# Side-chain variation in a nanobody designed against a barstar domain-containing protein

The target was a barstar (barnase inhibitor) domain-containing protein from Mycobacteriales.

Target sequence: MSITRCVDLSAPRWLEQREEDWRRLAARGPVAFDKYARLRFIPDPSYPAQREGDAQRDPEGLSDNEQLEVVLAELARCTGTPDDCFFCIWDGWPSFTSDDPTPKVSIPNRDYFLFHGTLGDFADWDAQIKTLLDDLGDIGGAPTPAFVWPADHAWCVTCDIDPHCASIGAGLDAIDRLVADPRVDVVVDDPAREPPYYS

Starting nanobody, numbered sequentially along the chain: EVQLVESGGGLVQPGRSLTLSCAASGFTVSISISGWYRQAPGKQRELVAAIHTYQTIYADSVKGRFTISRDNAKNSIYLQMNSLRPEDTALYYCAANLDNYGGKRYWGQGTQVTVSS

The predicted pose of the binder on its target:
């Protein structure tokens, strides 16, 4: 199957009804899971006021979406509904210049396009999303999804534009497997404490 | 009042270079998502390049020829355009999303770039 635009806004209502601060919700997802982790697209800052531009990126390493694909493949084993998943894309990405009348998912200060598909479909994310969002046709890749969750709400992956990491809320076993996976840099996270962010 | 003021456009020959500048006031560019867009006659406005923190995005048609940069001390955004081609002819706009991440996108008035023999 393939990823499709989703016009049924009942599925994201659980996020829209959250009472967390919107910055917290957009950057770290809902506080609703047993354990949390961060997928670090690049290492955490090593000194105060370090800027992301000062961090070394491996030019031969995985892209952000490629790293997320590894994580989502593991999380597919941690839900009863891996074929019934939802994906959000923030509508504020610079490439979006056209008006799109499709109803959007909304939290304070963020609106999102909503998509539905299987976790297996994420392997073709860039190509599929580009066919669904005309504004992306001239750009080399698709944006990283801002939220990903299965219909049974077993976990939620959250990625806002500013942080160098994605937040993962899930069950204990799922987090432990991700932390142990050498293909990606996943570290346990305490939702009550701010992560070390770049300046 | 939020303002974005573009400058540096003009008529240039193919293969030459041009630098566009965008002076911002009413907000701080270092905490915004900012970019350059262009619109040729009869075409839709398209993204040319965007900058967020130190991450950059380029349209495929300009990659390797154009460079976006930001000067936080001058609260300004720049577009260095090298190896200009006639198809780069367009009205170039600066734009930014403001401090609240997903707020309204604000646009400058545009500066014309014409690449012609």

All structures and outcomes came from comparing computed models of the complex, and none was measured.

## 1. Asp99→Leu and Tyr101→Val

With Asp99→Leu and Tyr101→Val in CDR3, the nanobody was expected to be a stronger binder than the starting design. Asp99 had no stable partner, whereas leucine lay against target Trp90 and Ile161 and formed a backbone hydrogen bond to Arg110. Tyr101 had contacted target Trp22, Arg110 and Asp162, with its own backbone bond to Arg110, while valine only grazed Asn109.

Covering nonpolar surface with leucine probably outweighed the lost tyrosine contacts, although the mutations were not tested separately. This design became the template, the best design so far and the basis for further mutations.

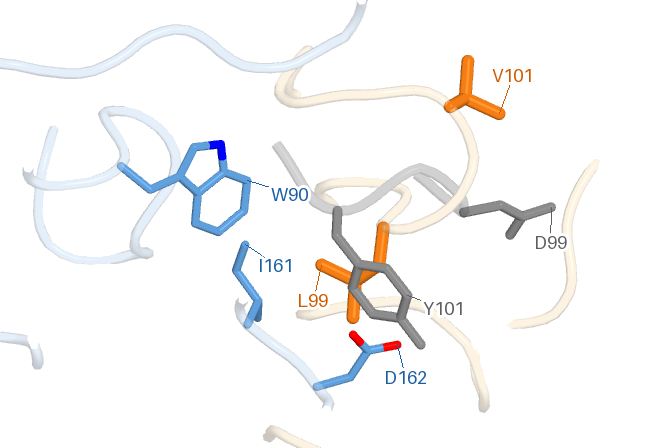
Asp99→Leu and Tyr101→Val near target Trp90, Ile161 and Asp162, with the old binder laid onto the new pose (old side chains gray, new ones orange, target residues blue). In every panel, a dashed line is a polar contact in that particular model; the text counts only contacts that most of the models share.

## 2. Val101→Thr and Arg105→Trp

The CDR3 mutations Val101→Thr and Arg105→Trp were expected to give a weaker binder than the template and were discarded. Thr101 found no lasting contact. Arg105 had hydrogen-bonded to the target backbone at Gly92, Trp93 and Phe96, but tryptophan kept only the Gly92 bond while resting against Pro94. An indole cannot donate to several carbonyls at once as a guanidinium group can, which may explain the decline.

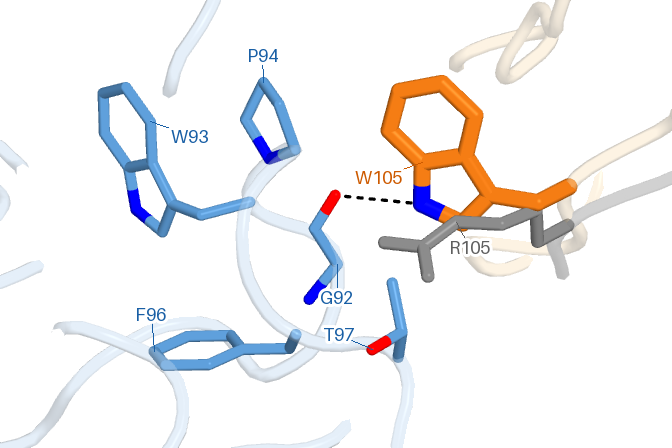
Arg105→Trp beside target Gly92, Trp93, Pro94, Phe96 and Thr97.

## 3. Ile33→Ala and Ile57→Met

Combining Ile33→Ala in CDR1 with Ile57→Met in CDR2 produced a design expected to be a much weaker binder. In the template, which was retained, Ile33 nestled against target Trp90, Trp93 and Pro94, and Ile57 against target Ile139. The mutant could not be placed reliably on the target, so loss of hydrophobic packing was only an inference from the old contacts.

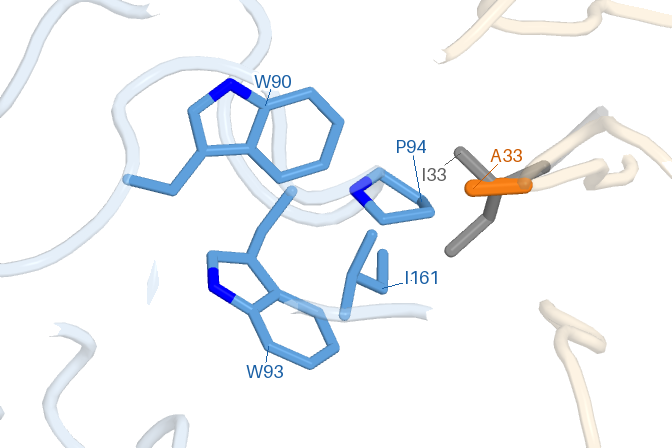
Ile33→Ala with target Trp90, Trp93, Pro94 and Ile161.

## 4. Asn100→Asp and Gly103→Tyr

A design carrying Asn100→Asp and Gly103→Tyr in CDR3 was expected to bind about as well as the template, and was not adopted. Both original residues had only skimmed the target. Asp100 gained a salt bridge and a backbone hydrogen bond with target Arg23, and Tyr103 lay against target Trp90, Asn109 and Asp111. The cost of stripping water from polar groups may have offset these additions.

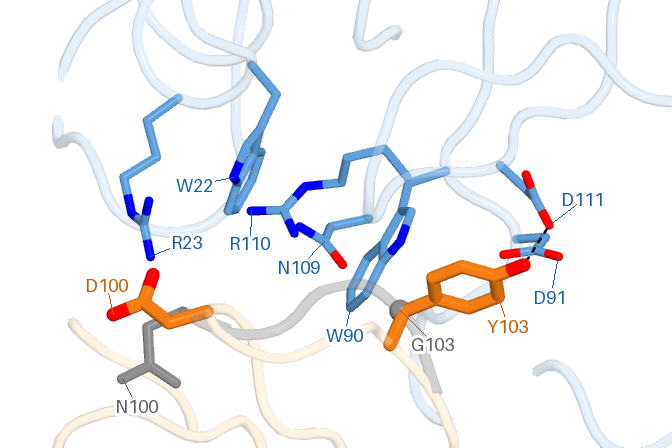
Asn100→Asp and Gly103→Tyr among target residues including Arg23, Trp90, Asn109 and Asp111.

## 5. Gly103→Ala

Gly103→Ala alone left the expected binding strength essentially unchanged. Glycine had brushed target Trp90 and Asn109, and alanine made no persistent contact, suggesting that this position contributed little. The template kept glycine.

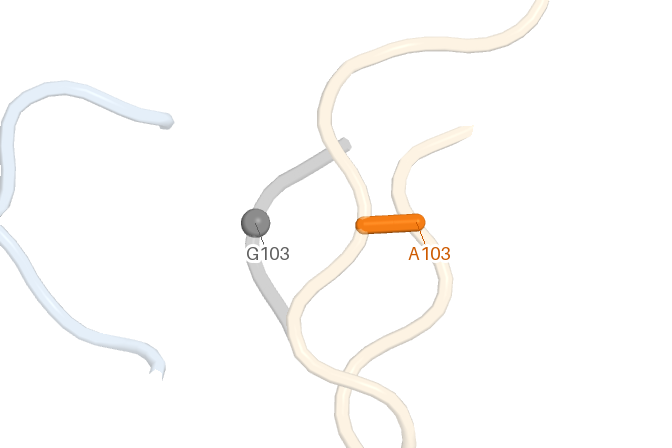
Gly103→Ala, with the old binder laid onto the new pose and no target residue close enough to draw.

## 6. Ile33→Ala

With Ile33→Ala as its only mutation, the nanobody was expected to be a much weaker binder, and it was rejected. Again no reliable pose emerged. This truncation was therefore sufficient for a loss like that of design 3, presumably because a methyl group could not fill the space against target Trp90, Trp93 and Pro94.

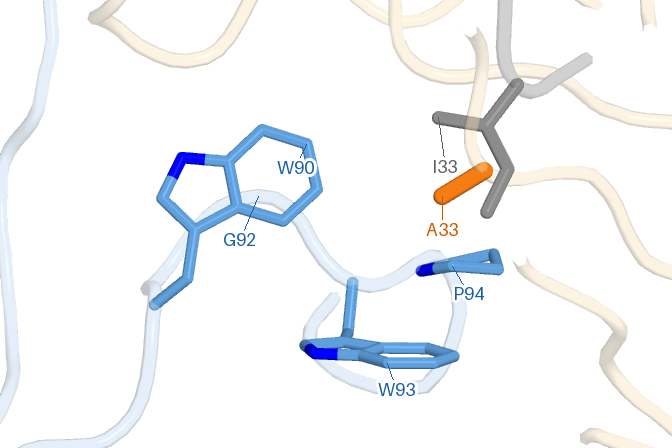
Ile33→Ala facing target Trp90, Gly92, Trp93 and Pro94.

## 7. Tyr58→Asp and Arg105→Asn

Tyr58→Asp in CDR2 and Arg105→Asn in CDR3 were together expected to make a much weaker binder, and the template stood. The binding mode was too uncertain for contacts to be assigned. Asparagine was probably too short to reproduce the bonds from Arg105 to the target backbone. Tyr58 had lightly touched target Asp138 and Ile139, so an aspartate there might also have been repelled. Either mutation could have dominated.

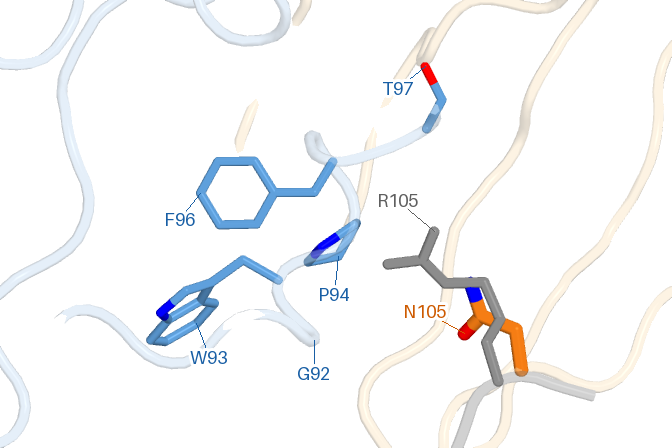
Arg105→Asn with target Gly92, Trp93, Pro94, Phe96 and Thr97.

## 8. Thr53→Asn and Asn97→Ile

The design with Thr53→Asn in CDR2 and Asn97→Ile in CDR3 was expected to be a stronger binder. Position 53 kept its hydrogen bond to target Glu52 and added packing against it. Position 97 gave up a bond to the backbone of target Gly92, but now contacted Pro94 as well as Trp90. Nanobody Arg105 also gained a bond to the backbone of target Pro94.

A branched hydrocarbon plausibly suited the tryptophan and proline rings better than an amide, though its contribution was not isolated. Both mutations entered the template.

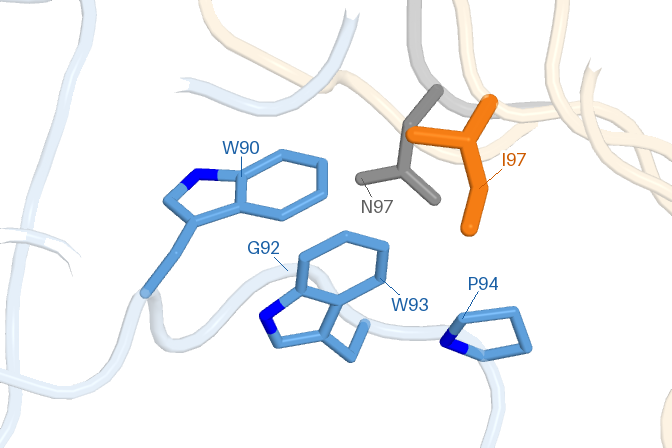
Asn97→Ile beside target Trp90, Gly92, Trp93 and Pro94.

## 9. Asn53→His and Gly102→Arg

After Asn53→His in CDR2 and Gly102→Arg in CDR3, the nanobody was expected to be a comparable binder, and neither mutation was kept. His53 hydrogen-bonded to target Asp162 instead of Glu52. Where Gly102 had merely skirted target Asn109, arginine formed hydrogen bonds with Ser106, Ile107 and Asn109 and a salt bridge with Asp111. Nanobody Ile33 lost contact with target Trp93, so gains and losses may have cancelled.

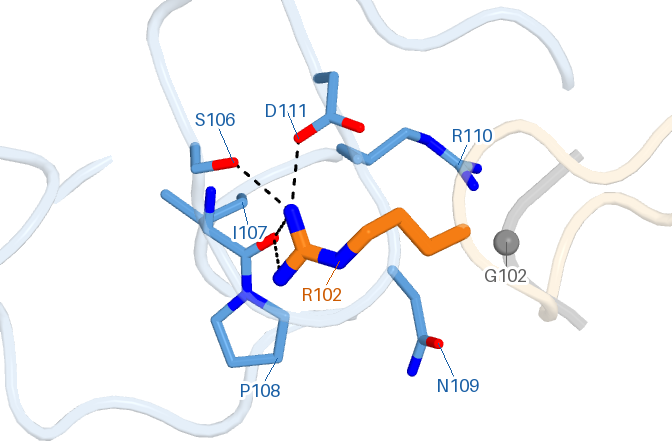
Gly102→Arg along target residues Ser106 to Asp111.

## 10. Gly102→Phe and Gly103→Gln

Replacing adjacent CDR3 glycines through Gly102→Phe and Gly103→Gln was expected to yield a much weaker binder. Phe102 scarcely reached target Asn109, Gln103 had no stable partner, and nanobody Ile33 lost target Trp93. These modest changes did not account for so large a decline, and the template kept both glycines.

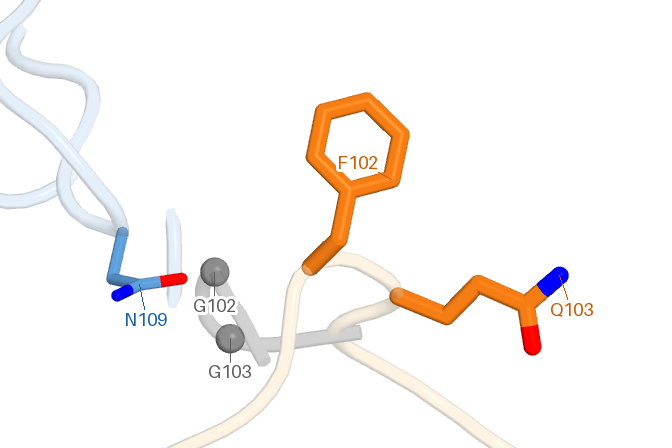
Gly102→Phe and Gly103→Gln near target Asn109, with the old binder laid onto the new pose.

## 11. Gly102→Phe

The single mutant Gly102→Phe was also expected to be a much weaker binder and was set aside. The ring settled against target Asn109, but nanobody Ile33 lost its contact with target Trp93, and nanobody Asp60 and Arg105 lost their bonds to the target backbone at Asp138 and Pro94, respectively. Because arginine had been tolerated in design 9, size alone was an unlikely cause. A rigid ring without compensating polar bonds may have shifted the whole nanobody.

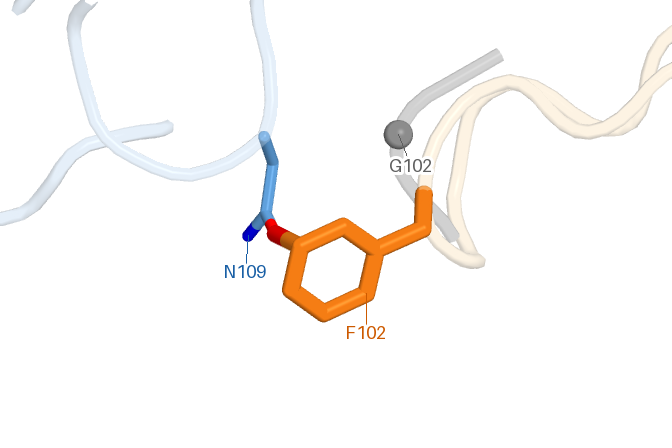
Gly102→Phe beside target Asn109.

## 12. Ala59→Asp

Ala59→Asp in CDR2 was expected to make the nanobody a weaker binder and was not retained. Alanine had sat at the fringe of target Asp138 and Ile139. Aspartate brought a negative charge close to Asp138, making repulsion the likely cause. Nanobody Glu46 no longer lay near that target residue, and nanobody Arg105 lost its bond to target Pro94, consistent with a small displacement.

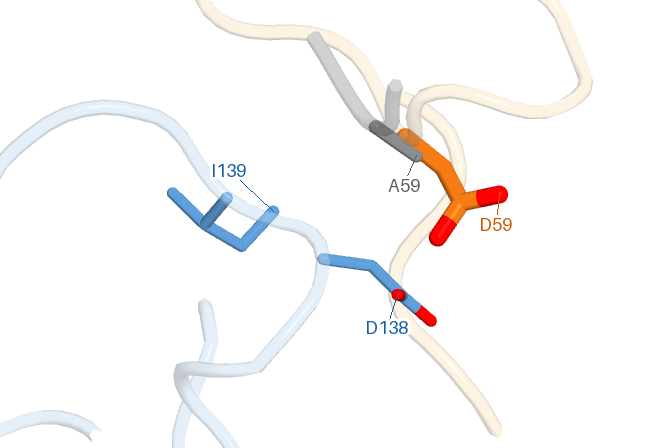
Ala59→Asp opposite target Asp138 and Ile139.

## 13. His52→Asn

A weaker binder was expected from His52→Asn in CDR2, so histidine stayed. Its ring had rested on target Ile161 while hydrogen-bonding to Asp162, whereas asparagine bonded only to the Ile161 backbone. Nearby, nanobody Asn53 lost its bond to target Glu52, and nanobody Tyr54 exchanged target Gly53 for Asp64 and His164. Histidine thus appeared both to bind the target and to position its neighbours.

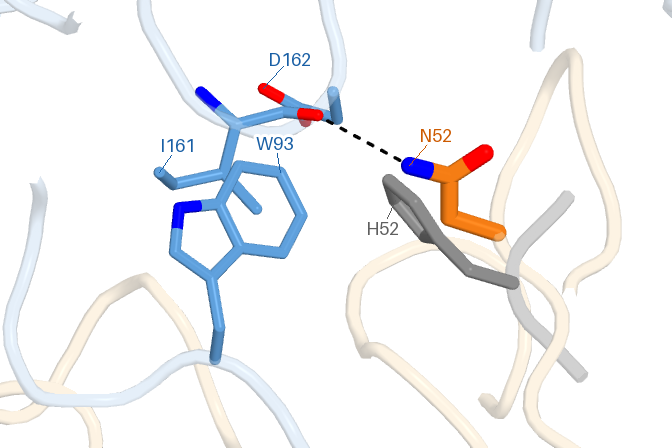
His52→Asn with target Trp93, Ile161 and Asp162.

## 14. Ser30→Gln and Tyr54→Lys

The design bearing Ser30→Gln in CDR1 and Tyr54→Lys in CDR2 was expected to be a weaker binder and was dropped. Unlike serine, Gln30 reached target Arg51, adding packing and a hydrogen bond. Tyr54 had covered target Glu52 and Gly53, but lysine retained only Gly53 and formed no salt bridge. Loss of the flat aromatic surface may have outweighed the new contact.

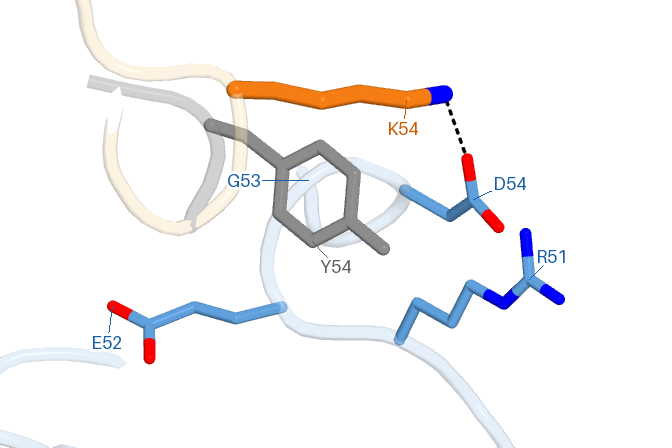
Tyr54→Lys beside target Arg51, Glu52, Gly53 and Asp54.

## 15. Ser30→Asp and Asn100→Asp

With Ser30→Asp in CDR1 and Asn100→Asp in CDR3, the nanobody was expected to be neither a stronger nor a weaker binder, and the template was unchanged. Position 30 remained without a steady partner, and position 100 still only brushed target Trp22 and Arg23. The salt bridge of design 4 did not recur, suggesting that it was marginal.

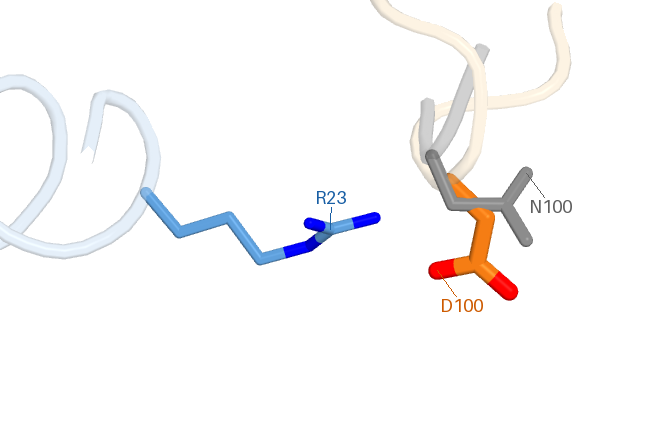
Asn100→Asp near target Arg23.

## 16. Gln55→Arg

Gln55→Arg in CDR2 gave a design expected to be a stronger binder, which became the template. Glutamine had made only glancing contact with target Arg57 and Asp64. Arginine formed a salt bridge with target Glu52 and hydrogen bonds to the backbone of Ile161, Asp162 and Pro163. Its length, positive charge and multiple donors apparently let it link two separate segments of an acidic surface.

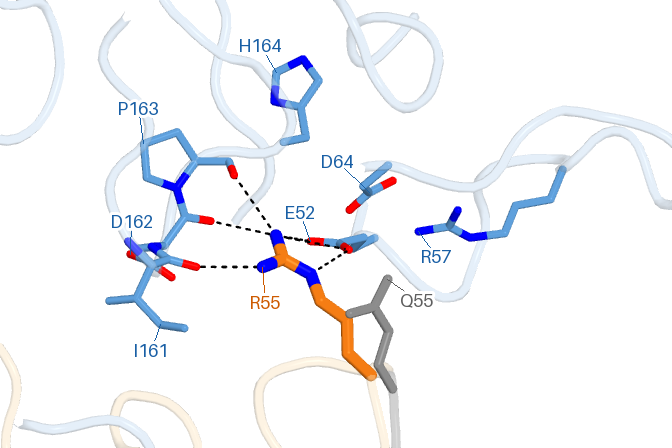
Gln55→Arg among target Glu52, Arg57, Asp64 and Ile161 to His164.

## 17. Tyr54→His and Gly102→Tyr

Together, Tyr54→His in CDR2 and Gly102→Tyr in CDR3 were expected to produce a weaker binder, and neither was adopted. His54 still met target Glu52 and Gly53 but lost the tyrosine's packing and hydrogen bond with Arg51. Tyr102 lay against target Asn109 and bonded to Asp111, giving up the backbone bond to Asn109 that glycine made in this template. Both mutations resembled earlier unfavourable ones, but their effects could not be separated.

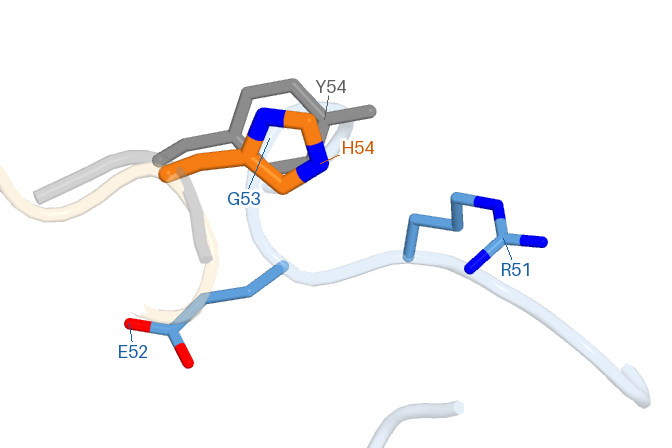
Tyr54→His beside target Arg51, Glu52 and Gly53.

## The final design and the target's preferences

Design 16 was the best overall, combining Thr53→Asn, Gln55→Arg, Asn97→Ile, Asp99→Leu and Tyr101→Val. It had a confidently modelled interface and was expected to be a much stronger binder than the starting nanobody.

Final sequence: EVQLVESGGGLVQPGRSLTLSCAASGFTVSISISGWYRQAPGKQRELVAAIHNYRTIYADSVKGRFTISRDNAKNSIYLQMNSLRPEDTALYYCAAILLNVGGKRYWGQGTQVTVSS

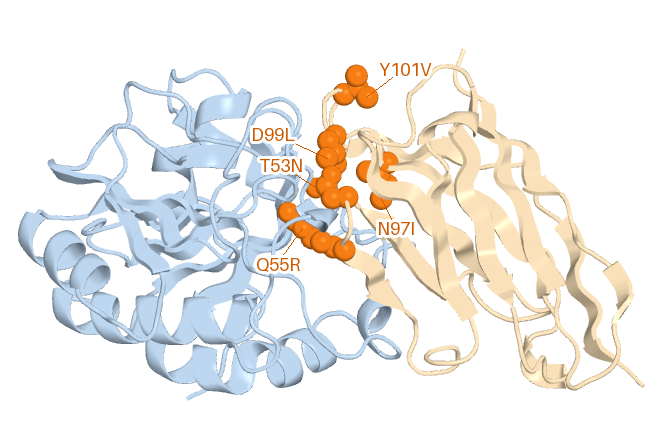
The final complex, with the target pale blue, the nanobody pale orange and the side chains that differ from the start as orange spheres.

The predictions favoured aliphatic side chains at nanobody positions 33, 97 and 99, covering target Trp90, Pro94 and Ile161, with the clearest evidence for Ile33. Framework Tyr37 and Leu47, and Ala50 in CDR2, also met target Pro94 but were never varied. Around this hydrophobic centre, the models preferred arginine at nanobody positions 55 and 105 to bond with the target backbone, histidine at 52 against target Ile161 and Asp162, and tyrosine at 54 over target Arg51 to Gly53. Every residue tried at nanobody position 53 supplied a hydrogen bond to an acidic partner.

The predictions disfavoured shortening nanobody Ile33, placing an acid at position 59 beside target Asp138, and putting phenylalanine at position 102. Paired mutations also argued, less directly, against tyrosine at 102 and against replacing Tyr54 or Arg105. Designs that added contacts at nanobody positions 30, 100 and 103 showed no net gain in predicted binding.